Side-chain replacements in a minibinder against a Rhodococcus anti-anti-sigma factor

The target is the anti-anti-sigma factor from Rhodococcus erythropolis.

Target sequence: MNLNELDHTAIDFVDPSTQLGPIVDTQGFAAWRIAPSTVLIQVDVDLDKLSAPELRELLNSYAAEWSRVILDLSNSLFVGAVCLELFAELNSRSRAHDFQWSVIGSHPLRRLLRAARAEEEFPVTNSVEGAMRALAEAEKSLEAS

Starting binder sequence: PTKLEIIAELLEETGLRGLSDEKAAVFVRKAAKNGITKEEIMLGLTKVLAALGESPEKIYAILFLVSKAIYKYEKAQ

Modelled complex:
């Protein structure tokens, strides 16, 4: 590997506006800018009737600024059915605006979606890499149409 | 050895490409012991991973883990 030949290629991945800490850090939610257009929201609380409205409000307050969003629910031990309403709202936002989203989940989320027969409507990824790939694939589909 | 060479060696030694928070914490601690600043870590990792042919999605995933680890490391100082 020739380290001296990296300068131009590496610059394409370094966003000068990238912060080294969360851009939003509230109790239970931390938003991180992980790529130039992409924000990841870590949800470290269970998503239920009390916390899901707080996440909705966060997403709404940044709707004009956050065009690519990853919801990281991998640390949530419980994901309530109220989350299906939020997910449907995010899909609706994607159809109406330049907005794409994906979700990282674990066993509780997958159980909920299976029980609701909504796995195809709300595909769950297993990792940040998978979530980023899902956003890229959605972007390609929109550009092709 | 240059800082980029140290970063490349630490990337391999820690197995950071396996995408774990624990490996990122080890990477950051060792990089800090070698006098490598947070800005140098982020830029250097980007350069090394791109040279290794990693996809953009994986590079961003690794950088995210490392940025979290840096944030935690600095809060613990």
């Amino acid at each position: 590997m020739n380290l001296n030949e990296l300068d131009h290629t590496a610059i394409d991945f370094v966003d000068p506006s990238t912060q080294l800490g969360p851009i939003v850090d509230t109790q239970g939610f931390a938003a991180w800018r992980i790529a130039p257009s992409t924000v990841l929201i870590q949800v470290d609380v269970d998503l239920d009737k009390l916390s899901a409205p707080e996440l909705r409000e966060l997403l709404n307050s940044y709707a004009a600024e956050w065009s690519r969003v990853i919801l990281d629910l991998s640390n949530s031990l419980f994901v309530g059915a109220v989350c299906l309403e939020l997910f449907a709202e995010l899909n609706s936002r994607s159809r109406a605006h330049d907005f794409q989203w994906s979700v990282i989940g674990s066993h509780p989320l997958r159980r909920l979606l299976r029980a609701a027969r909504a796995e195809e409507e709300f595909p769950v990824t297993n990792s940040v890499e998978g979530a980023m790939r899902a956003l890229a694939e959605a972007e390609k589909s929109l550009e092709a149409s | 050895p240059t800082k980029l060479e140290i970063i490349a060696e630490l990337l391999e030694e820690t197995g950071l490409r396996g995408l774990s928070d624990e490996k990122a914490a080890v990477f950051v601690r060792k990089a800090a012991k070698n006098g490598i600043t947070k800005e140098e870590i982020m830029l250097g990792l980007t350069k090394v991973l791109a040279a290794l042919g990693e996809s953009p999605e994986k590079i961003y995933a690794i950088l995210f883990l490392v940025s979290k680890a840096i944030y935690k490391y600095e809060k613990a100082q």

All structures and outcomes here are computed predictions, and none has been tested experimentally.

Step 1 is K23P, and the predicted effect is neutral. Neither lysine nor proline at this helix 2 position has a lasting contact with the target. Binder Ile59 and Tyr60 lose touch with target Phe13, at no evident cost. The starting design remains the baseline.

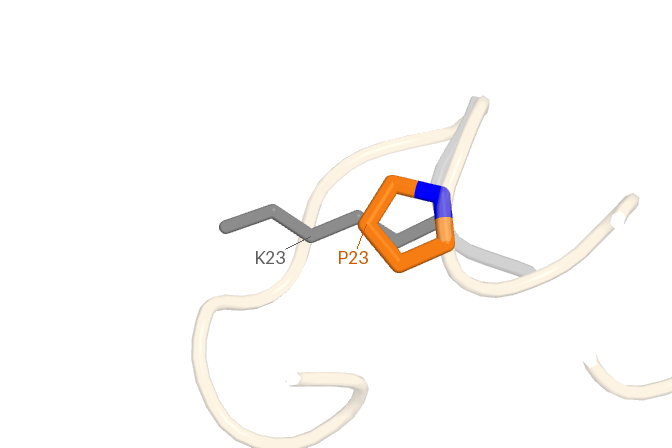
K23P, with the old side chain in gray and the new one in orange; target residues, blue in these close-ups, are too distant to appear. Here and below, any dashes link polar atoms that lie close in one sampled model; the discussion ignores those that don't recur across predictions.

Step 2, L11Y, leaves the modelled interface about as good as before. This helix 1 position stays clear of the target with either side chain. A salt bridge appears between binder Lys58 and target Glu129 without a noticeable benefit, and the baseline stands.

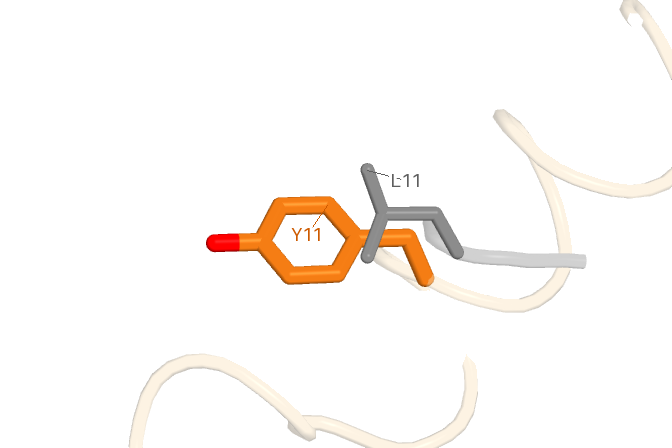
L11Y, with no target residue near enough to draw.

Step 3 tries L43N, which the calculation neither favors nor disfavors. The helix 3 leucine has no regular partner on the target, and the polar asparagine only grazes target Pro16 and Ser17. Leucine stays.

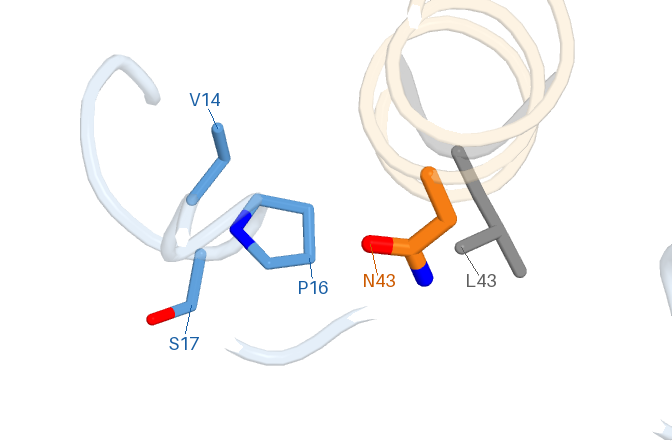
L43N with target Val14, Pro16 and Ser17.

Step 4 combines A32V/V48I/P56E, with a neutral predicted effect. Binder position 32, in helix 2, remains away from the interface. In helix 3, Val48 rests against target Met1, whereas isoleucine just brushes Met1 and Leu6. At the start of helix 4, glutamate meets target Phe13 as proline does. None of the three is kept.

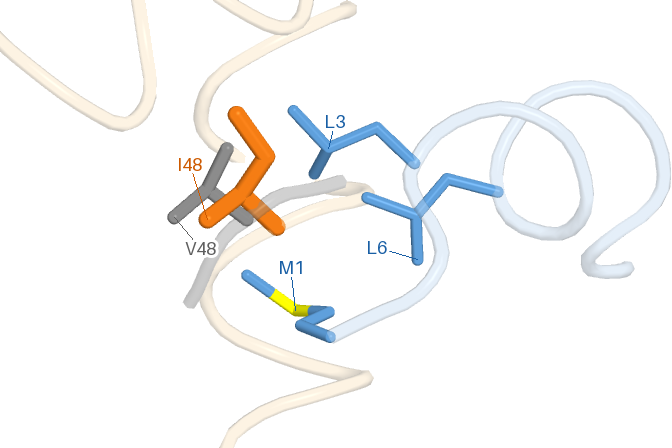
V48I with target Met1, Leu3 and Leu6.

In step 5, K38E/I59T/A61L, the modelled interface deteriorates. The glutamate in helix 3 keeps little of the lysine's contact with target Leu20. In helix 4, position 59 moves from target Phe13 to Val14, and position 61 from target Val128 and Glu129 to Ile34. The whole binder shifts, gaining a hydrogen bond from its Lys68 to target Gln42 but giving up contacts at target Met1, Phe13 and Met132. Leucine may be too bulky for the space alanine occupies, though any of the replacements could be responsible. The set is discarded.

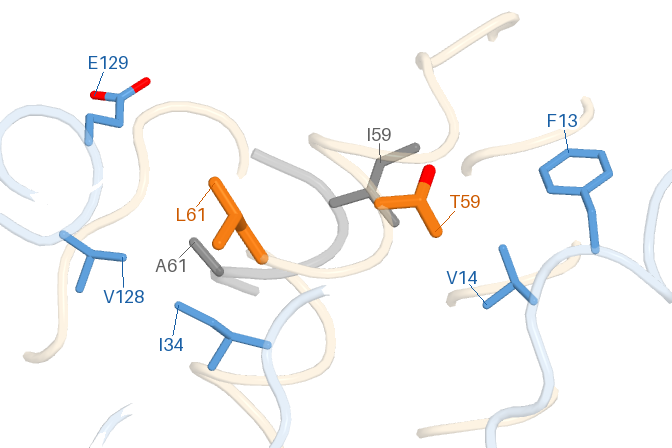
A61L and I59T with target Phe13, Val14, Ile34, Val128 and Glu129.

Step 6, K58A, makes no appreciable difference to the prediction. Alanine in helix 4 still touches target Glu129, so the lysine's length and charge appear dispensable. Other contacts come and go, including the loss of a salt bridge between binder Lys47 and target Asp7. The baseline is unchanged.

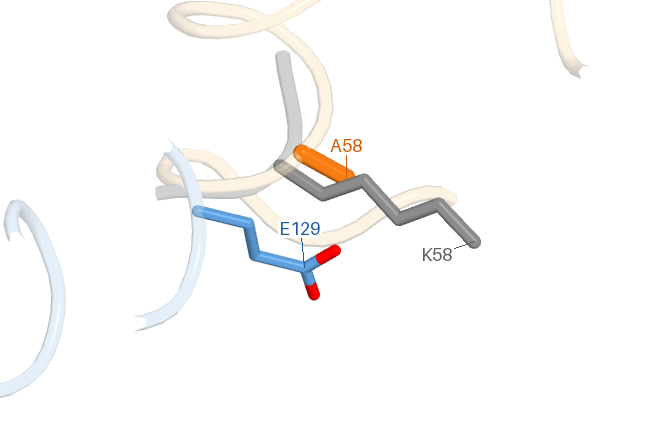
K58A with target Glu129.

With S67T in step 7, the modelled interface improves. Serine in helix 4 only skims target Leu20 and Trp32, while threonine sits against both. Its extra methyl group probably fills a small gap beside these hydrophobic side chains. Binder Ala50 and Pro56 also pick up target Thr9 and Ile11, respectively, although the salt bridge to target Asp7 and a contact with target Pro36 disappear. S67T enters the baseline.

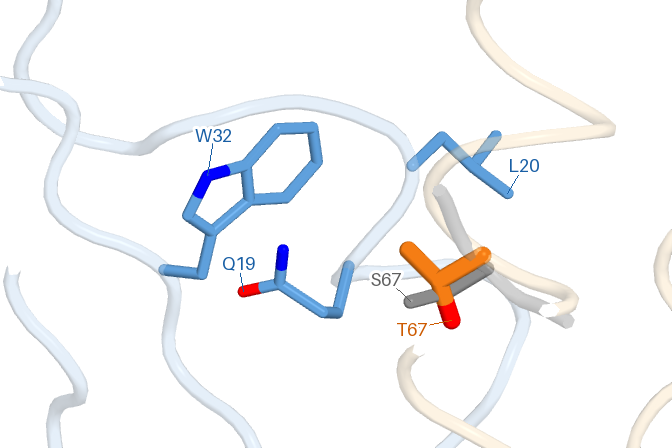
S67T with target Gln19, Leu20 and Trp32.

Step 8, Y60K, is strongly disfavored by the calculation. The helix 4 tyrosine lies against target Phe13, Ala35 and Met132 and forms a hydrogen bond with the backbone of target Asp12. Lysine still reaches Asp12 and Met132, but loses the hydrogen bond and the other two contacts. A flexible, charged chain seems a poor substitute for a ring that offers both a broad nonpolar face and a hydroxyl. Tyrosine is retained.

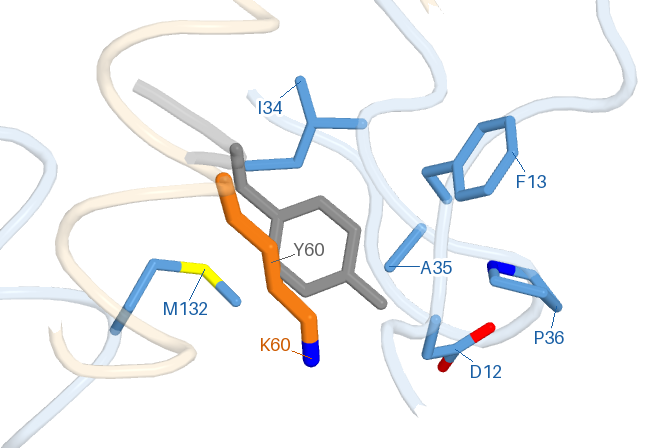
Y60K with target Asp12, Phe13, Ala35 and Met132.

Step 9 introduces E39G/E57H/K68M, and the predicted effect is strongly negative. Glycine in helix 3 gives up the glutamate's contact with target Ser17 and may also loosen the helix. In helix 4, histidine at 57 keeps target Met132 and Arg133 but loses Glu129, while methionine at 68 meets target Trp32 as lysine does. Binder Thr46 and Tyr60 both part from target Phe13. This step cannot divide the loss among the three replacements, and all are dropped.

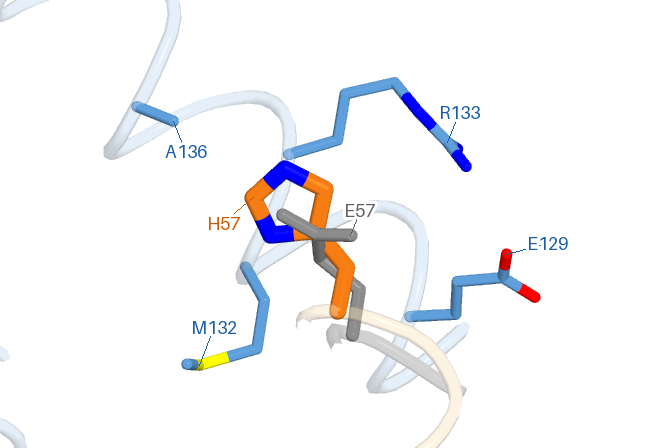
E57H with target Glu129, Met132, Arg133 and Ala136.

In step 10, E57M alone makes the modelled interface deteriorate sharply. Like histidine, methionine stays against target Met132 and Arg133 and loses Glu129. Both substitutes also remove a negative charge beside Arg133, with which the glutamate forms a salt bridge in the starting model. That lost attraction is a plausible cause, and it suggests that position 57 contributes to the decline in step 9. Glutamate stays.

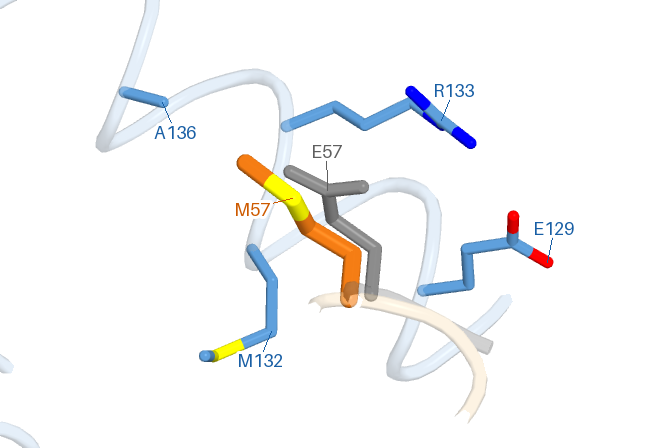
E57M with target Glu129, Met132, Arg133 and Ala136.

Step 11 is L4A, and the prediction holds level. Alanine in helix 1 touches target Leu3 as leucine does, so the larger side chain seems to add little. The replacement is not adopted.

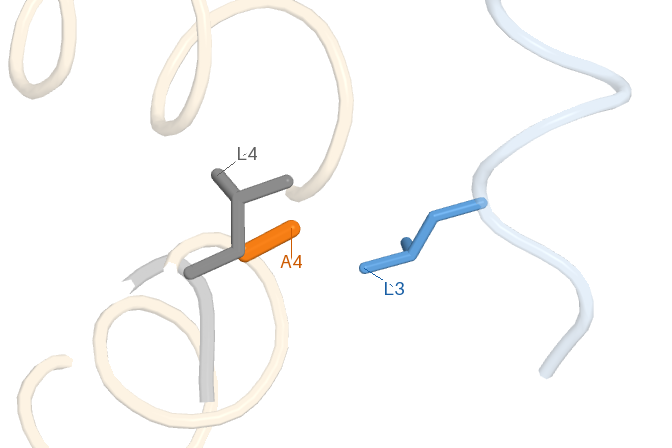
L4A with target Leu3.

Step 12, L19Q, is favored by the calculation. Leucine in this binder loop has no consistent target contact, but glutamine forms a hydrogen bond with target Glu129. Its amide can donate to the carboxylate, which leucine cannot do, and this likely explains the gain. Binder Tyr60 also regains target Pro36, while contacts with target Ser17 and Thr9 fade. The baseline now carries L19Q and S67T.

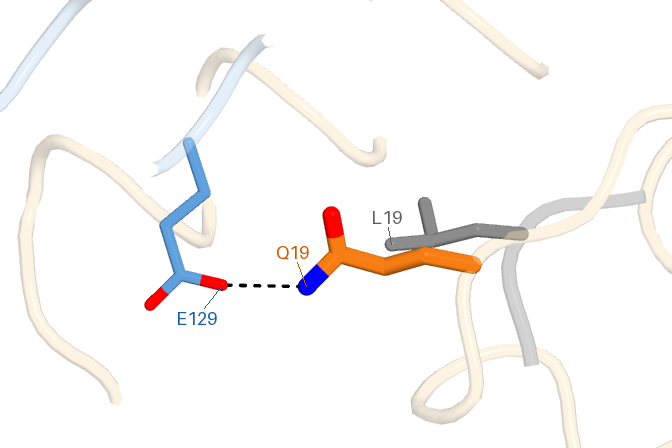
L19Q with target Glu129.

For I36F in step 13, the predicted effect is negligible. Neither side chain engages the target from this loop, and a new contact between binder Tyr71 and target Leu20 brings no clear advantage. Isoleucine remains.

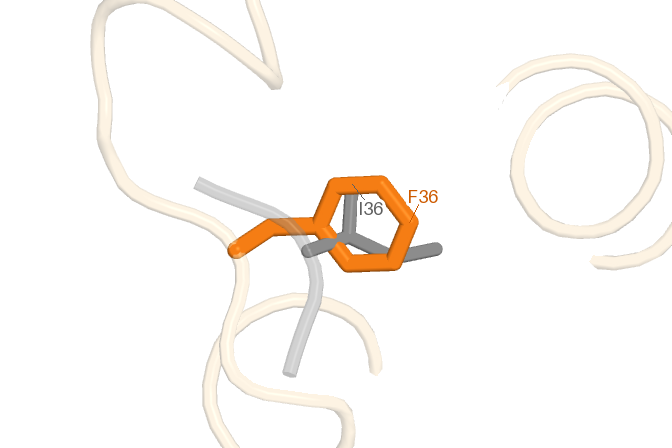
I36F, with no target residue within drawing range.

Step 14 applies Q19R/M42Y/F64M, and the calculation disfavors it heavily. The binder can no longer be placed reliably, so the new contacts are unknown. In the baseline, Gln19 bonds to target Glu129, Met42 in helix 3 touches target Val14 and Pro16, and Phe64 in helix 4 covers target Trp32, Ile34, Leu40 and Val128. Removing a rigid ring from that hydrophobic patch is a reasonable suspect, but the other two replacements also alter interface positions and could matter as much. None is carried forward.

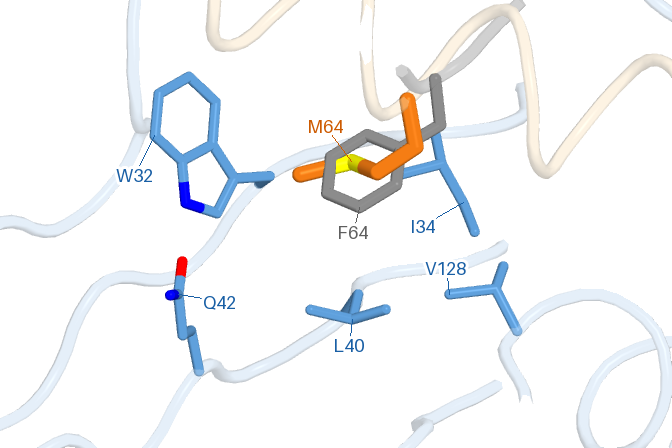
F64M with target Trp32, Ile34, Leu40, Gln42 and Val128.

Step 15, N34R, leaves the prediction essentially unchanged. Even the long arginine finds no target partner from this helix 2 position, and the baseline keeps asparagine.

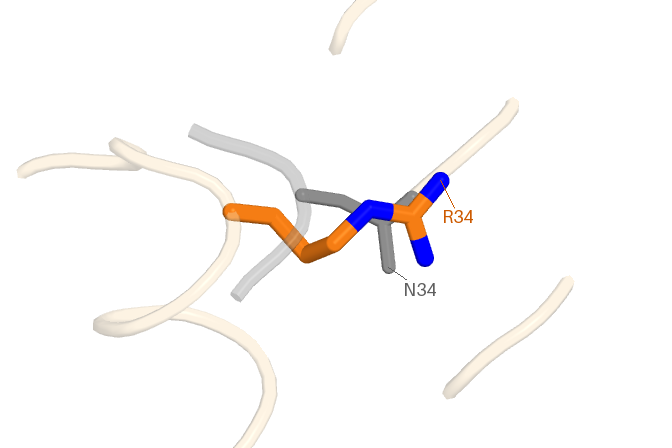
N34R, with no target residue close enough to show.

In step 16, A50K, the modelled interface neither improves nor deteriorates. Alanine in helix 3 is marginally in contact with target Leu6, and lysine only marginally with target Thr9 and Ala10. Added length and charge apparently give no firm hold on this target loop, and the replacement is set aside.

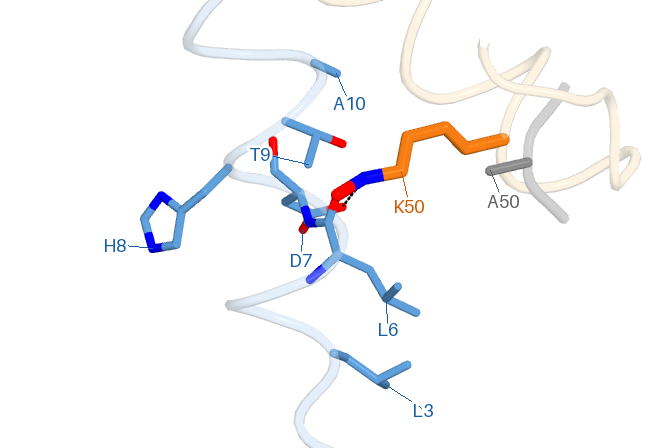
A50K with target Leu6, Asp7, Thr9 and Ala10.

Step 17 brings K38V/E39F/A50F, and the predicted effect is positive. All three lie in helix 3. Position 38 moves from target Leu20 to Pro16, position 39 moves from target Pro16 to Phe13, and Phe50 settles against target Thr9 and Ala10. Binder Met42 also gains target Phe13, and binder Thr46 and Ile59 gain target Ile11. In exchange, binder Tyr60 leaves target Phe13 and Pro36, and binder Thr67 leaves target Leu20. A more hydrophobic helix face plausibly suits this largely nonpolar stretch of the target, although no single replacement can be credited. All three are kept.

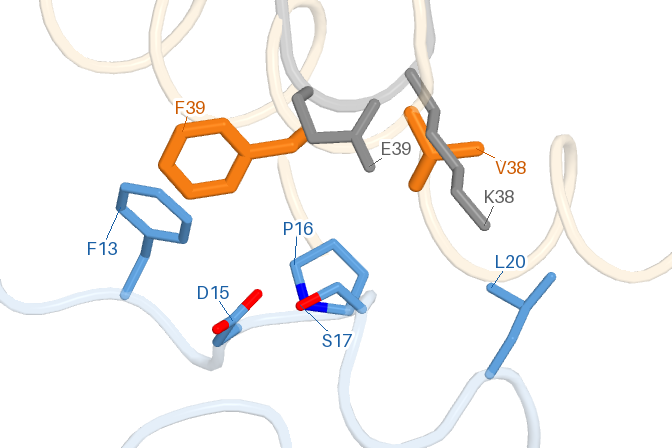
K38V and E39F with target Phe13, Asp15, Pro16, Ser17 and Leu20.

The best design overall carries L19Q/K38V/E39F/A50F/S67T. The calculation favors it over the starting design by a large margin and models its interface with confidence.

Final binder sequence: PTKLEIIAELLEETGLRGQSDEKAAVFVRKAAKNGITVFEIMLGLTKVLFALGESPEKIYAILFLVTKAIYKYEKAQ

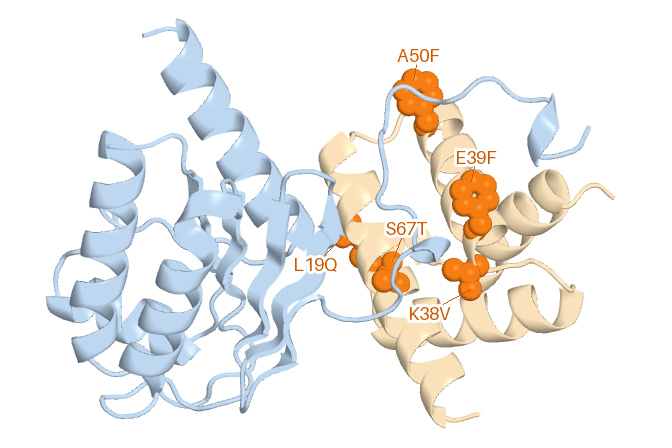
The final complex, with the target in pale blue, the binder in pale orange and the side chains that differ from the start as orange spheres.

Against this target, the predictions favor an interface carried by binder helices 3 and 4. Helix 4 does best with tyrosine at 60, bonded to the backbone of target Asp12, and glutamate at 57, beside target Arg133. Threonine is preferred to serine at 67, next to target Trp32, a residue that binder Lys68 and Tyr71 also touch. Phenylalanine at 64 on the hydrophobic patch and a small alanine at 61 against target Val128 look worth keeping, though each is changed only in combination.

On helix 3, the predictions favor nonpolar residues at 38, 39 and 50 as a group, facing the target from Thr9 to Pro16. In the loop at binder position 19, they favor a glutamine that can hydrogen-bond to target Glu129. The clearest replacements to avoid are lysine for Tyr60 and an uncharged side chain for Glu57. Those tried away from the interface, at binder positions 11, 23, 34 and 36, offer no predicted gain.